Our target is a bacterial universal stress protein.

Here is its sequence: MVTVGRFERILLPVDFSSDCDVVAHHAAWFATTAGGTVHLVHVIVNPLDDLYQTHALPPLQVVDAAEAKAFSLLRAVAERCLPATVTRVLHVRHGDAYEKIRAVVQEIEPDLIVLSTHGRGGIAHLLIGSVAEKIVRHTPCPVFIVPRQR

And here is the minibinder we started from: SESNEIVVRFRPSEEGERIFLRGELIYDYLKNLKGLSEEEREAIKNRVREILKALAPNIKNVEEVIKELEEKVKKDSPKEFFELIRKVIEEDRQ

Backbone model:
């Protein structure tokens, strides 16, 4: 099959690791080339995990603060890494990272996903992380993988 | 195999994403009621009330809205669920 990526809808999963800006700069480069949109997505921990372990939901104020922080951090990444001419859309979700990223893939139908090989905490993993591995195996679109910076 | 219905997106704005995020929380909470203790179910229901009242401060019958949302979750109908959330918010703003 001979299909050329158009880079009109670029999905950028963000976990605020040390590599996150480098990955975002690559997404910006693809979007600038095509006049495309960068969709930044961050997935916050699932509040139900606390319920199963502690029999209590986290206070709503804690959930609200985590959501506000996620949007603020995504906005900051976009401001630092994307030229003003690049359209950006911010997505925040709660739950399992792979499952929620897959849901966003179904919603926006990206023609490119830009990932780092290292996601979890951003430290010292030279192998592909479990979330990135699942995305590469199951996504219907090209995936651009940015190696860890040295 | 699975339903292939595309999930309807809210408008691309920070407000729209926050509304979707709150709706997604409610959906996940209501989807996981089965298998929980009565105390846990009550905690979830109280949280759903809190979120709905934050989205729609003038909501008139929150219990009826919760029952309708539960029905959409039982049907595994995210599209209808989020349309109901949007309708509740819009009616509250009138």
């Amino acid at each position: 099959m001979v299909t050329v990526g158009r880079f009109e809808r670029i999905l950028l999963p963000v976990d605020f690791s040390s590599d996150c800006d480098v990955v975002a700069h690559h997404a910006a480069w693809f979007a600038t080339t095509a006049g495309g949109t960068v969709h930044l997505v961050h997935v916050i921990v699932n509040p139900l995990d606390d319920l199963y372990q502690t029999h209590a939901l986290p206070p709503l104020q804690v959930v609200d603060a985590a959501e506000a922080k996620a949007f603020s951090l995504l906005r900051a990444v976009a401001e630092r890494c994307l030229p003003a001419t690049v359209t950006r859309v911010l997505h925040v979700r709660h739950g399992d990272a792979y499952e929620k990223i897959r849901a966003v893939v179904q919603e926006i139908e990206p023609d490119l996903i830009v990932l780092s090989t290292h996601g979890r905490g951003g430290i010292a993993h030279l192998l592909i992380g479990s979330v990135a591995e699942k995305i590469v195996r199951h996504t219907p679109c090209p995936v651009f993988i940015v190696p860890r910076q040295r | 195999s699975e339903s292939n219905e595309i999930v309807v997106r809210f408008r691309p704005s920070e407000e729209g994403e926050r509304i979707f995020l709150r709706g997604e929380l409610i959906y996940d909470y209501l989807k996981n009621l089965k298998g929980l203790s009565e105390e846990e179910r009550e905690a979830i229901k109280n949280r759903v009330r809190e979120i709905l009242k934050a989205l729609a401060p003038n909501i008139k019958n929150v219990e009826e809205v919760i029952k309708e949302l539960e029905e959409k979750v039982k049907k595994d109908s995210p599209k209808e669920f989020f349309e109901l959330i949007r309708k509740v918010i819009e009616e509250d703003r009138q």

Every structure and binding outcome I describe was predicted by computation, not measured.

The first candidate carried R18N and L25V, both in the binder's second helix. With these mutations in place, predicted binding fell. One removed a positive charge and the other shortened a hydrophobic side chain, but neither design could be placed reliably on the target, so contacts offered no explanation. The starting design remained the running best.

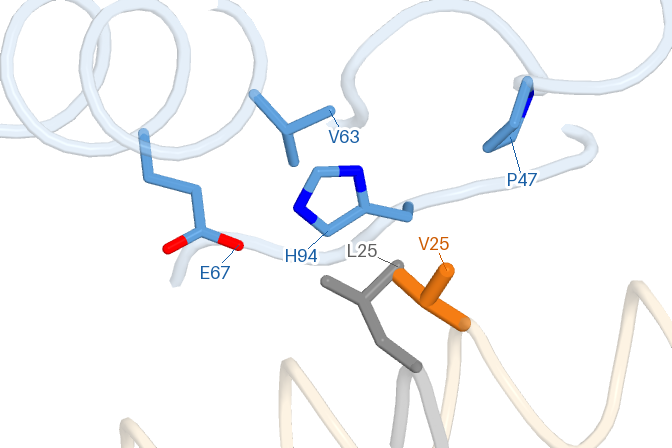
Here is L25V, with the old side chain in gray, the new one in orange, and target residues P47, V63, E67 and H94 in blue. Here and below, any dashes link polar atoms that lie close in one sampled model; the text goes by what most predictions agree on, which may be fewer bonds.

Next came E14F, also in helix 2: probably a better binder, according to the prediction, and so the new running best. The phenylalanine made no consistent contact with the target, and there was no trustworthy earlier pose for comparison, so I can't tell you why it helped.

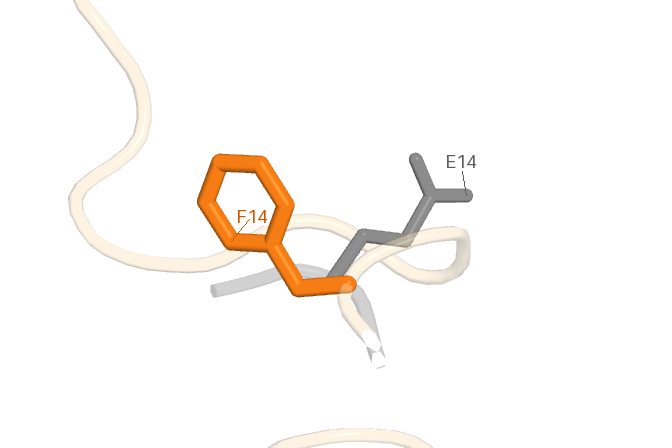
This is E14F, with the old binder laid onto the new pose and no target residue near enough to draw.

The next candidate put N4H and V8E into helix 1, and the modelled complex stayed about as strong as before. Binder V8 had only grazed target R88 and L90, whereas glutamate rested against F71 and L90 and formed a salt bridge with R75. Binder position 4 went from no regular contact to brushing target A84, T85 and T87. The added contacts brought no clear benefit, and neither mutation was kept.

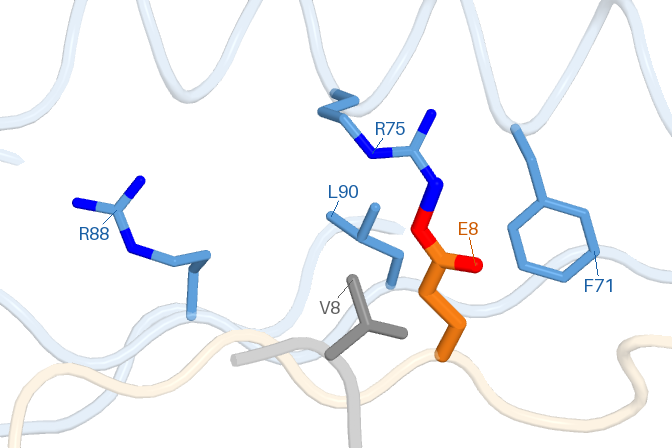
V8E appears with target F71, R75, R88 and L90.

Then we had F10I with R11P, and honestly, in the prediction this mutant looked like a step backward. Binder position 10 traded a light touch on target F71 and L90 for firmer packing on L90. Proline lay against target R75, where arginine had brought a like charge close. That sounds helpful, but proline lacks the backbone hydrogen that a helix uses for bonding, so it may have unsettled helix 1. The pair was dropped.

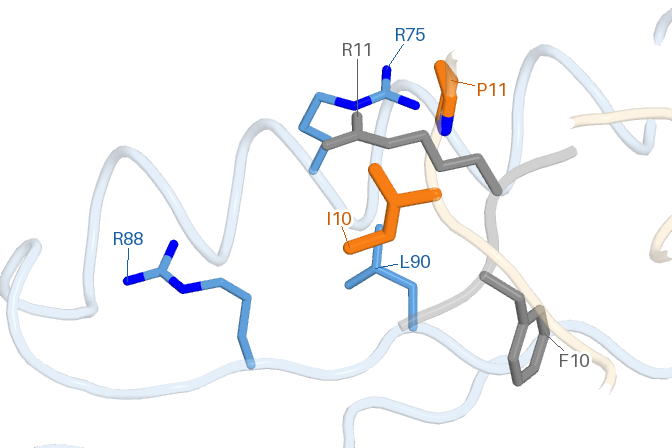
F10I and R11P are shown with target R75, R88 and L90, the old binder laid onto the new pose.

The R22K and N32A mutant, altered in helix 2, was expected to bind the target more avidly than the running best. Lysine kept the salt bridges to target D64 and E67 and added packing on E67, while alanine, like asparagine, sat against target L48. The pose also shifted: binder R9 paired with target E107, binder F14 reached target F71, and binder I44 left target L48. Both mutations went forward, and I can't divide the credit.

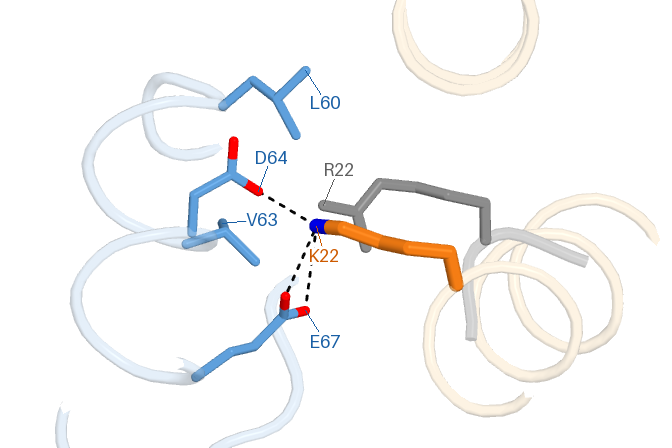
Here is R22K beside target L60, V63, D64 and E67.

The L36A and R47F form of the binder was predicted to grip the target less tightly, and was set aside. In a binder loop, alanine lost the contact that leucine had made with target Y52. In helix 3, phenylalanine still met target L57 and L60 and added V63, but could not replace arginine's hydrogen bond to the P58 backbone. Either loss may have mattered, as may the broken salt bridge between binder R9 and target E107.

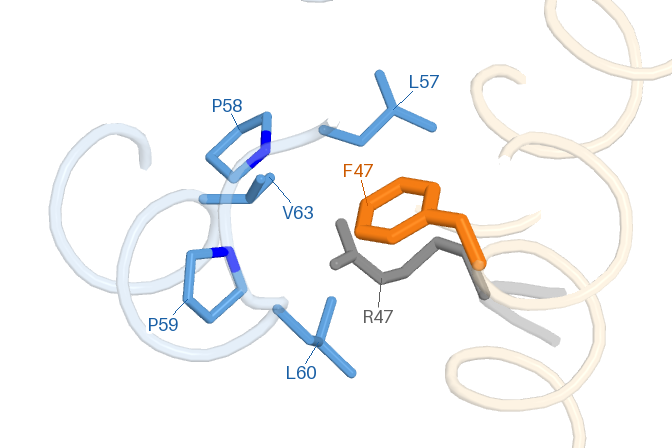
R47F is drawn with target L57, P58, P59, L60 and V63.

With L21A alone in place, computed binding fell. Binder L21, in helix 2, had nestled among target E67, F71, V92, R93 and H94, and alanine reached only F71. A lone methyl group was probably too little for this site, so the running best kept its leucine.

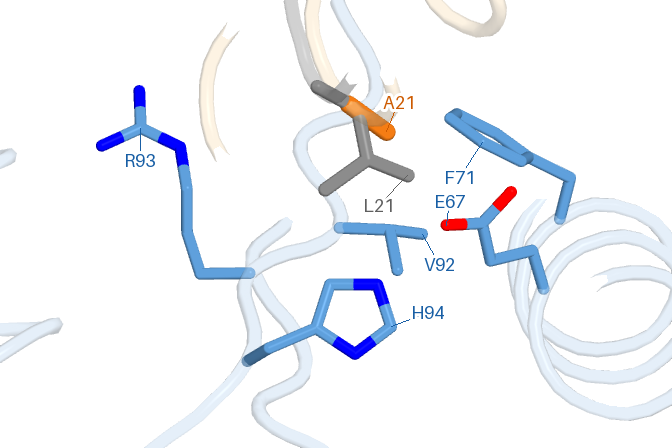
This is L21A among target E67, F71, V92, R93 and H94.

Now consider L21T together with P78K. The computed verdict was probably a better binder, and both were carried forward. Threonine covered less of the target than leucine, just E67 and V92, but it hydrogen-bonded to the V92 backbone, which neither a leucine nor an alanine side chain can do. That bond plausibly made up for the smaller size. Binder position 78, in helix 5, had no lasting target contact either way, though an indirect contribution remained possible.

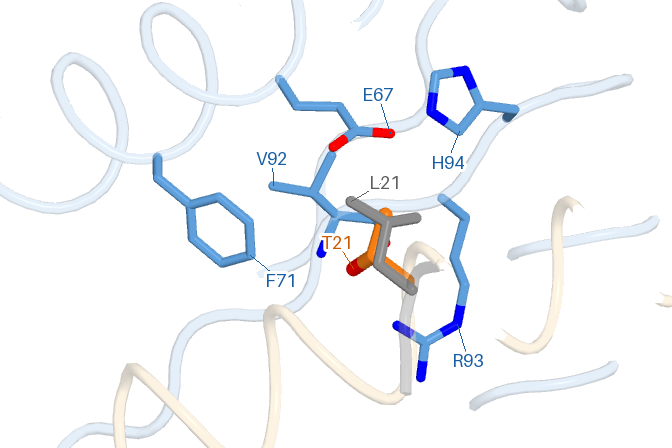
L21T is seen with target E67, F71, V92, R93 and H94.

Owing to N4R and F14E, the modelled complex strengthened, giving a new running best. Binder position 4 had no consistent partner before or after. Position 14 returned to its original glutamate, which kept phenylalanine's contact with target F71 and added a salt bridge to target R75. That pairing may have helped, although binder R18 now brought a like charge near the same arginine. Notice that removing this glutamate had been favored earlier, in a different sequence background.

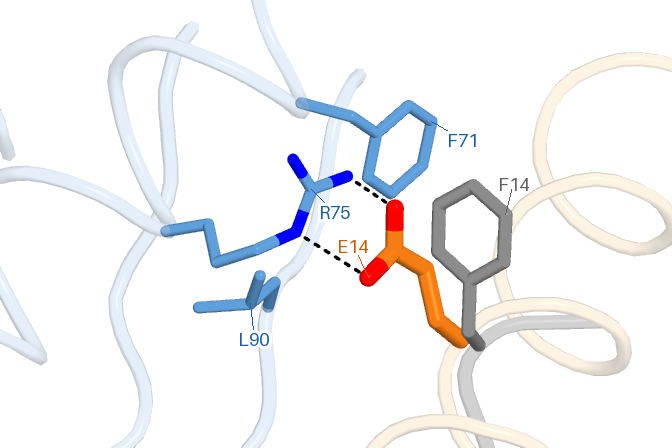
Here is F14E with target F71, R75 and L90.

The following candidate combined Y29F and L36E, and frankly, its prediction looked like a large step backward. In helix 2, binder position 29 lost its hydroxyl and moved from target P47 and L48 to L57. The glutamate in the loop still touched target Y52, but placed a charge where leucine had offered a nonpolar surface. Contacts also rearranged along helix 2. Either mutation could have been responsible, and both were discarded.

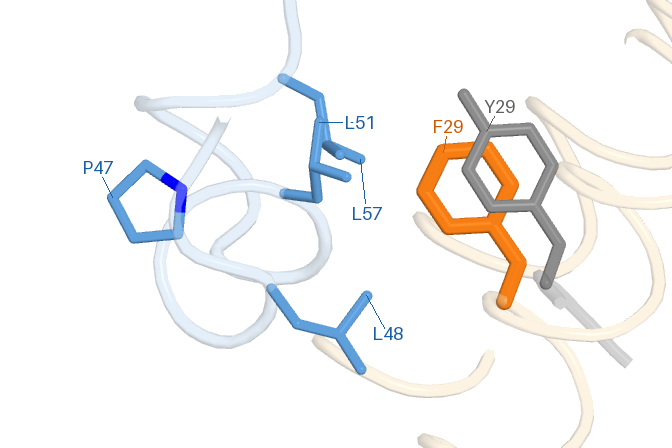
Y29F appears beside target P47, L48, L51 and L57.

The E17Q and G23A mutant was predicted to bind more avidly than the running best, and it took over that role. Glutamine did what glutamate had done, lying against target F71, V89 and L90 and hydrogen-bonding to H91. Binder position 23 stayed out of contact, but alanine favors a helix more than glycine does and may have steadied helix 2. Elsewhere, binder E24 gained packing on target K100, and binder Y29 on target L57.

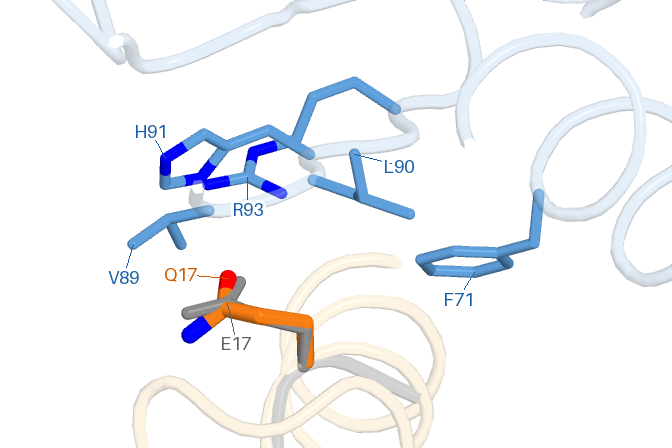
This is E17Q with target F71, V89, L90, H91 and R93.

The R41K and S77D form of the binder gripped the target about as tightly in the prediction. Neither position 41, in helix 3, nor position 77, in a loop, engaged the target before or after, which fitted the neutral result. The running best was unchanged.

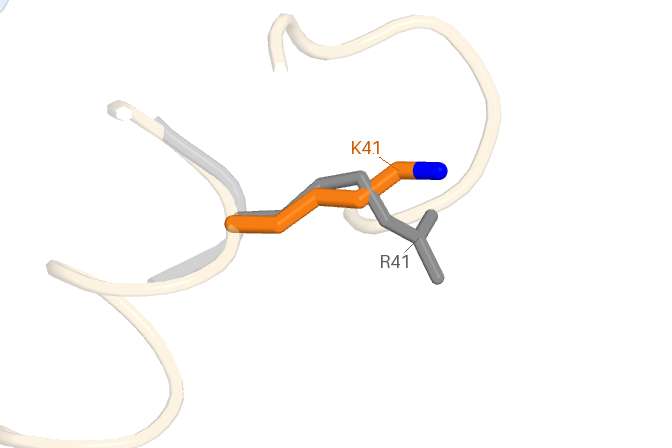
R41K is shown with no target residue close enough to draw.

With S3L in place, predicted binding stayed level. This helix 1 position exchanged serine's contact with target Q106 for leucine's with E107. Meanwhile, binder R4 lost a salt bridge that it had by then formed with target E109. The changes may have offset one another, and this candidate was not adopted.

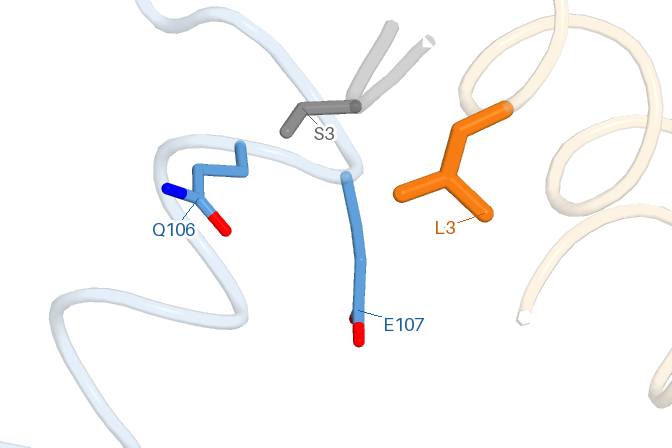
S3L is drawn with target Q106 and E107, the old binder laid onto the new pose.

Then came S3L paired with R11L: by computation, probably a better binder, and both were kept. Binder L3 touched target Q106 and E107, and binder L11 settled against target V89 and H91, where arginine had made no stable contact. Binder R4 gave up its E109 salt bridge but gained packing on target E107 and I108 and a hydrogen bond to the I108 backbone, while binder Q17 lost its bond to target H91. Since S3L alone was neutral, the comparison pointed to R11L, alone or in concert with it, perhaps through added hydrophobic packing.

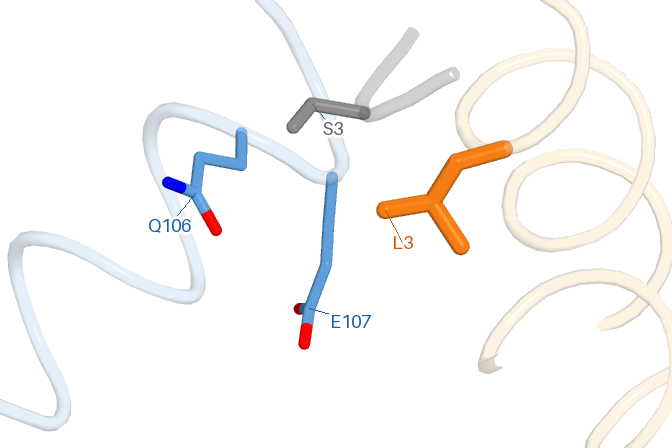
Here is this candidate's S3L with target Q106 and E107, the old binder again laid onto the new pose.

After R4Q and E14Y, the modelled complex held about as well as before. Glutamine preserved arginine's packing on target E107, I108 and E109 and its backbone hydrogen bond, without putting a like charge near the target's R9. Tyrosine replaced the salt bridge to target R75 with a hydrogen bond, and leaned on both R75 and F71. These may have been even trades, and neither went forward.

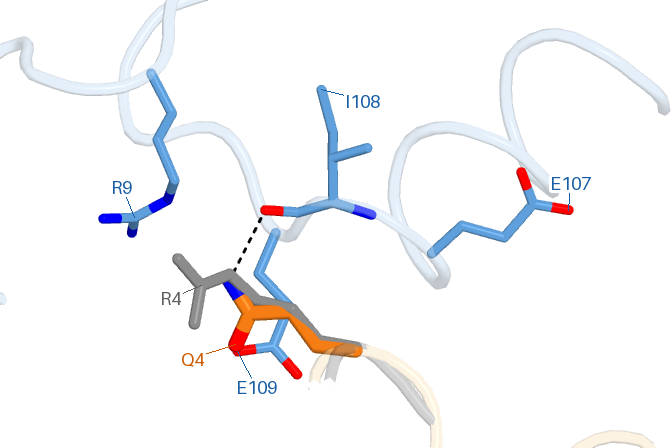
R4Q appears with target R9, E107, I108 and E109.

As for K22R with I51P, honestly, the modelled mutant looked like a setback. Arginine kept the salt bridges to target D64 and E67 but lost lysine's packing on E67. Proline still touched target L60, as isoleucine had, yet may have distorted helix 3. Binder L25 and Y29 also came away from target P47, and Y29 from L48 too. I can't separate the two effects, and the pair was rejected.

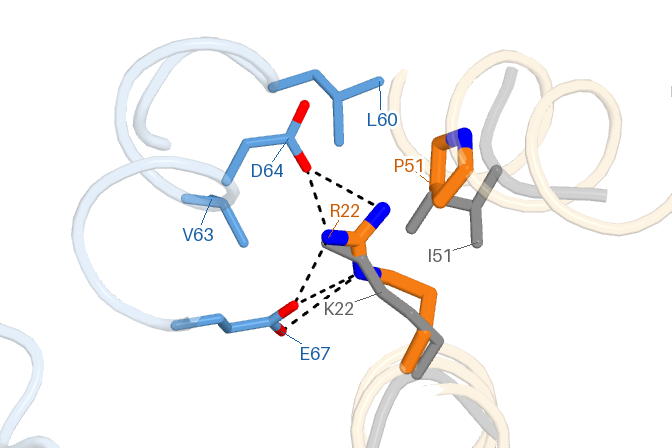
K22R and I51P are seen with target L60, V63, D64 and E67.

The S1N mutant was expected to bind the target much as the running best did. At the binder's amino terminus, serine had hydrogen-bonded to target E109 through both backbone and side chain. Asparagine retained only the side-chain bond, apparently at little cost, and the serine stayed.

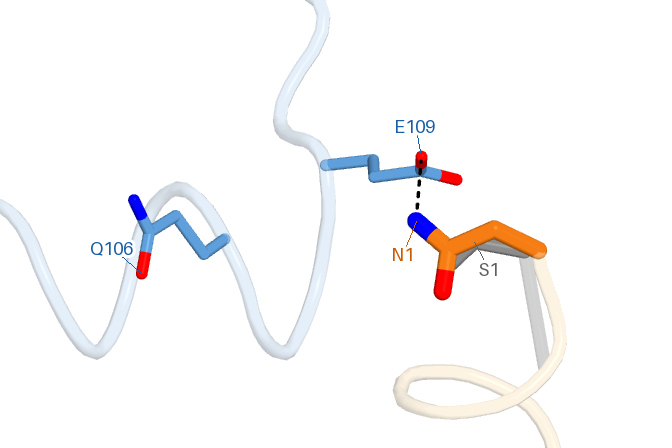
This is S1N beside target Q106 and E109.

So the best design overall was the candidate that added S3L and R11L. Relative to the start, it carried S3L, N4R, R11L, E17Q, L21T, R22K, G23A, N32A and P78K, with position 14 back at glutamate. Its predicted binding was far better than that of the starting design, and its interface was modelled with confidence.

Here is its sequence: SELREIVVRFLPSEEGQRIFTKAELIYDYLKALKGLSEEEREAIKNRVREILKALAPNIKNVEEVIKELEEKVKKDSKKEFFELIRKVIEEDRQ

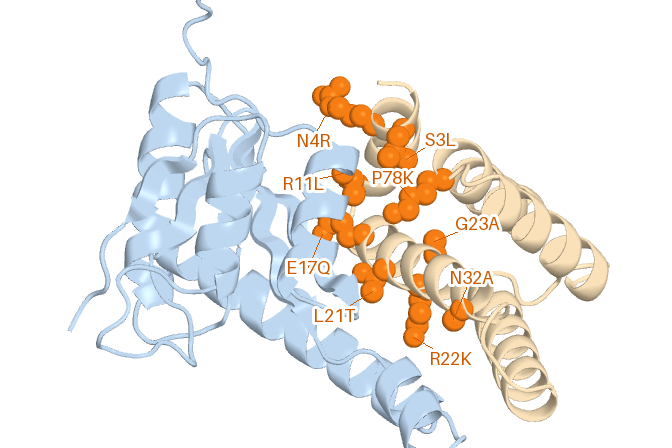
The whole final complex shows the target in pale blue and the binder in pale orange, with side chains that differ from the start as orange spheres.

What, then, does this target want from a binder? The predictions favored an interface built around helix 2. At binder position 21, they favored a threonine able to hydrogen-bond to the backbone of target V92, and at 22, a lysine facing target D64 and E67. Glutamine at 17 lay across target F71, V89 and L90, with a helix-friendly alanine further along at 23. Each of these arrived with another mutation, so their individual merits remain inferences. Binder E24 and D28 complemented the charge of target K100, and binder E14 that of target R75, although tyrosine at 14 was tolerated alongside R4Q.

Around that core, the predictions favored nonpolar packing: binder L11 on target V89 and H91, binder L25, Y29 and A32 over target P47 and L48, binder L36 on target L51 and Y52, and binder I44 and I51 along target L51, L57 and L60. Binder R4 and R47 added hydrogen bonds to the target backbone at I108 and P58.

As for what to avoid in the binder, the cleanest predicted warning was alanine at 21. Paired mutations also argued against prolines within helices 1 and 3, a small or charged residue at 36, and phenylalanine in place of Y29 or R47.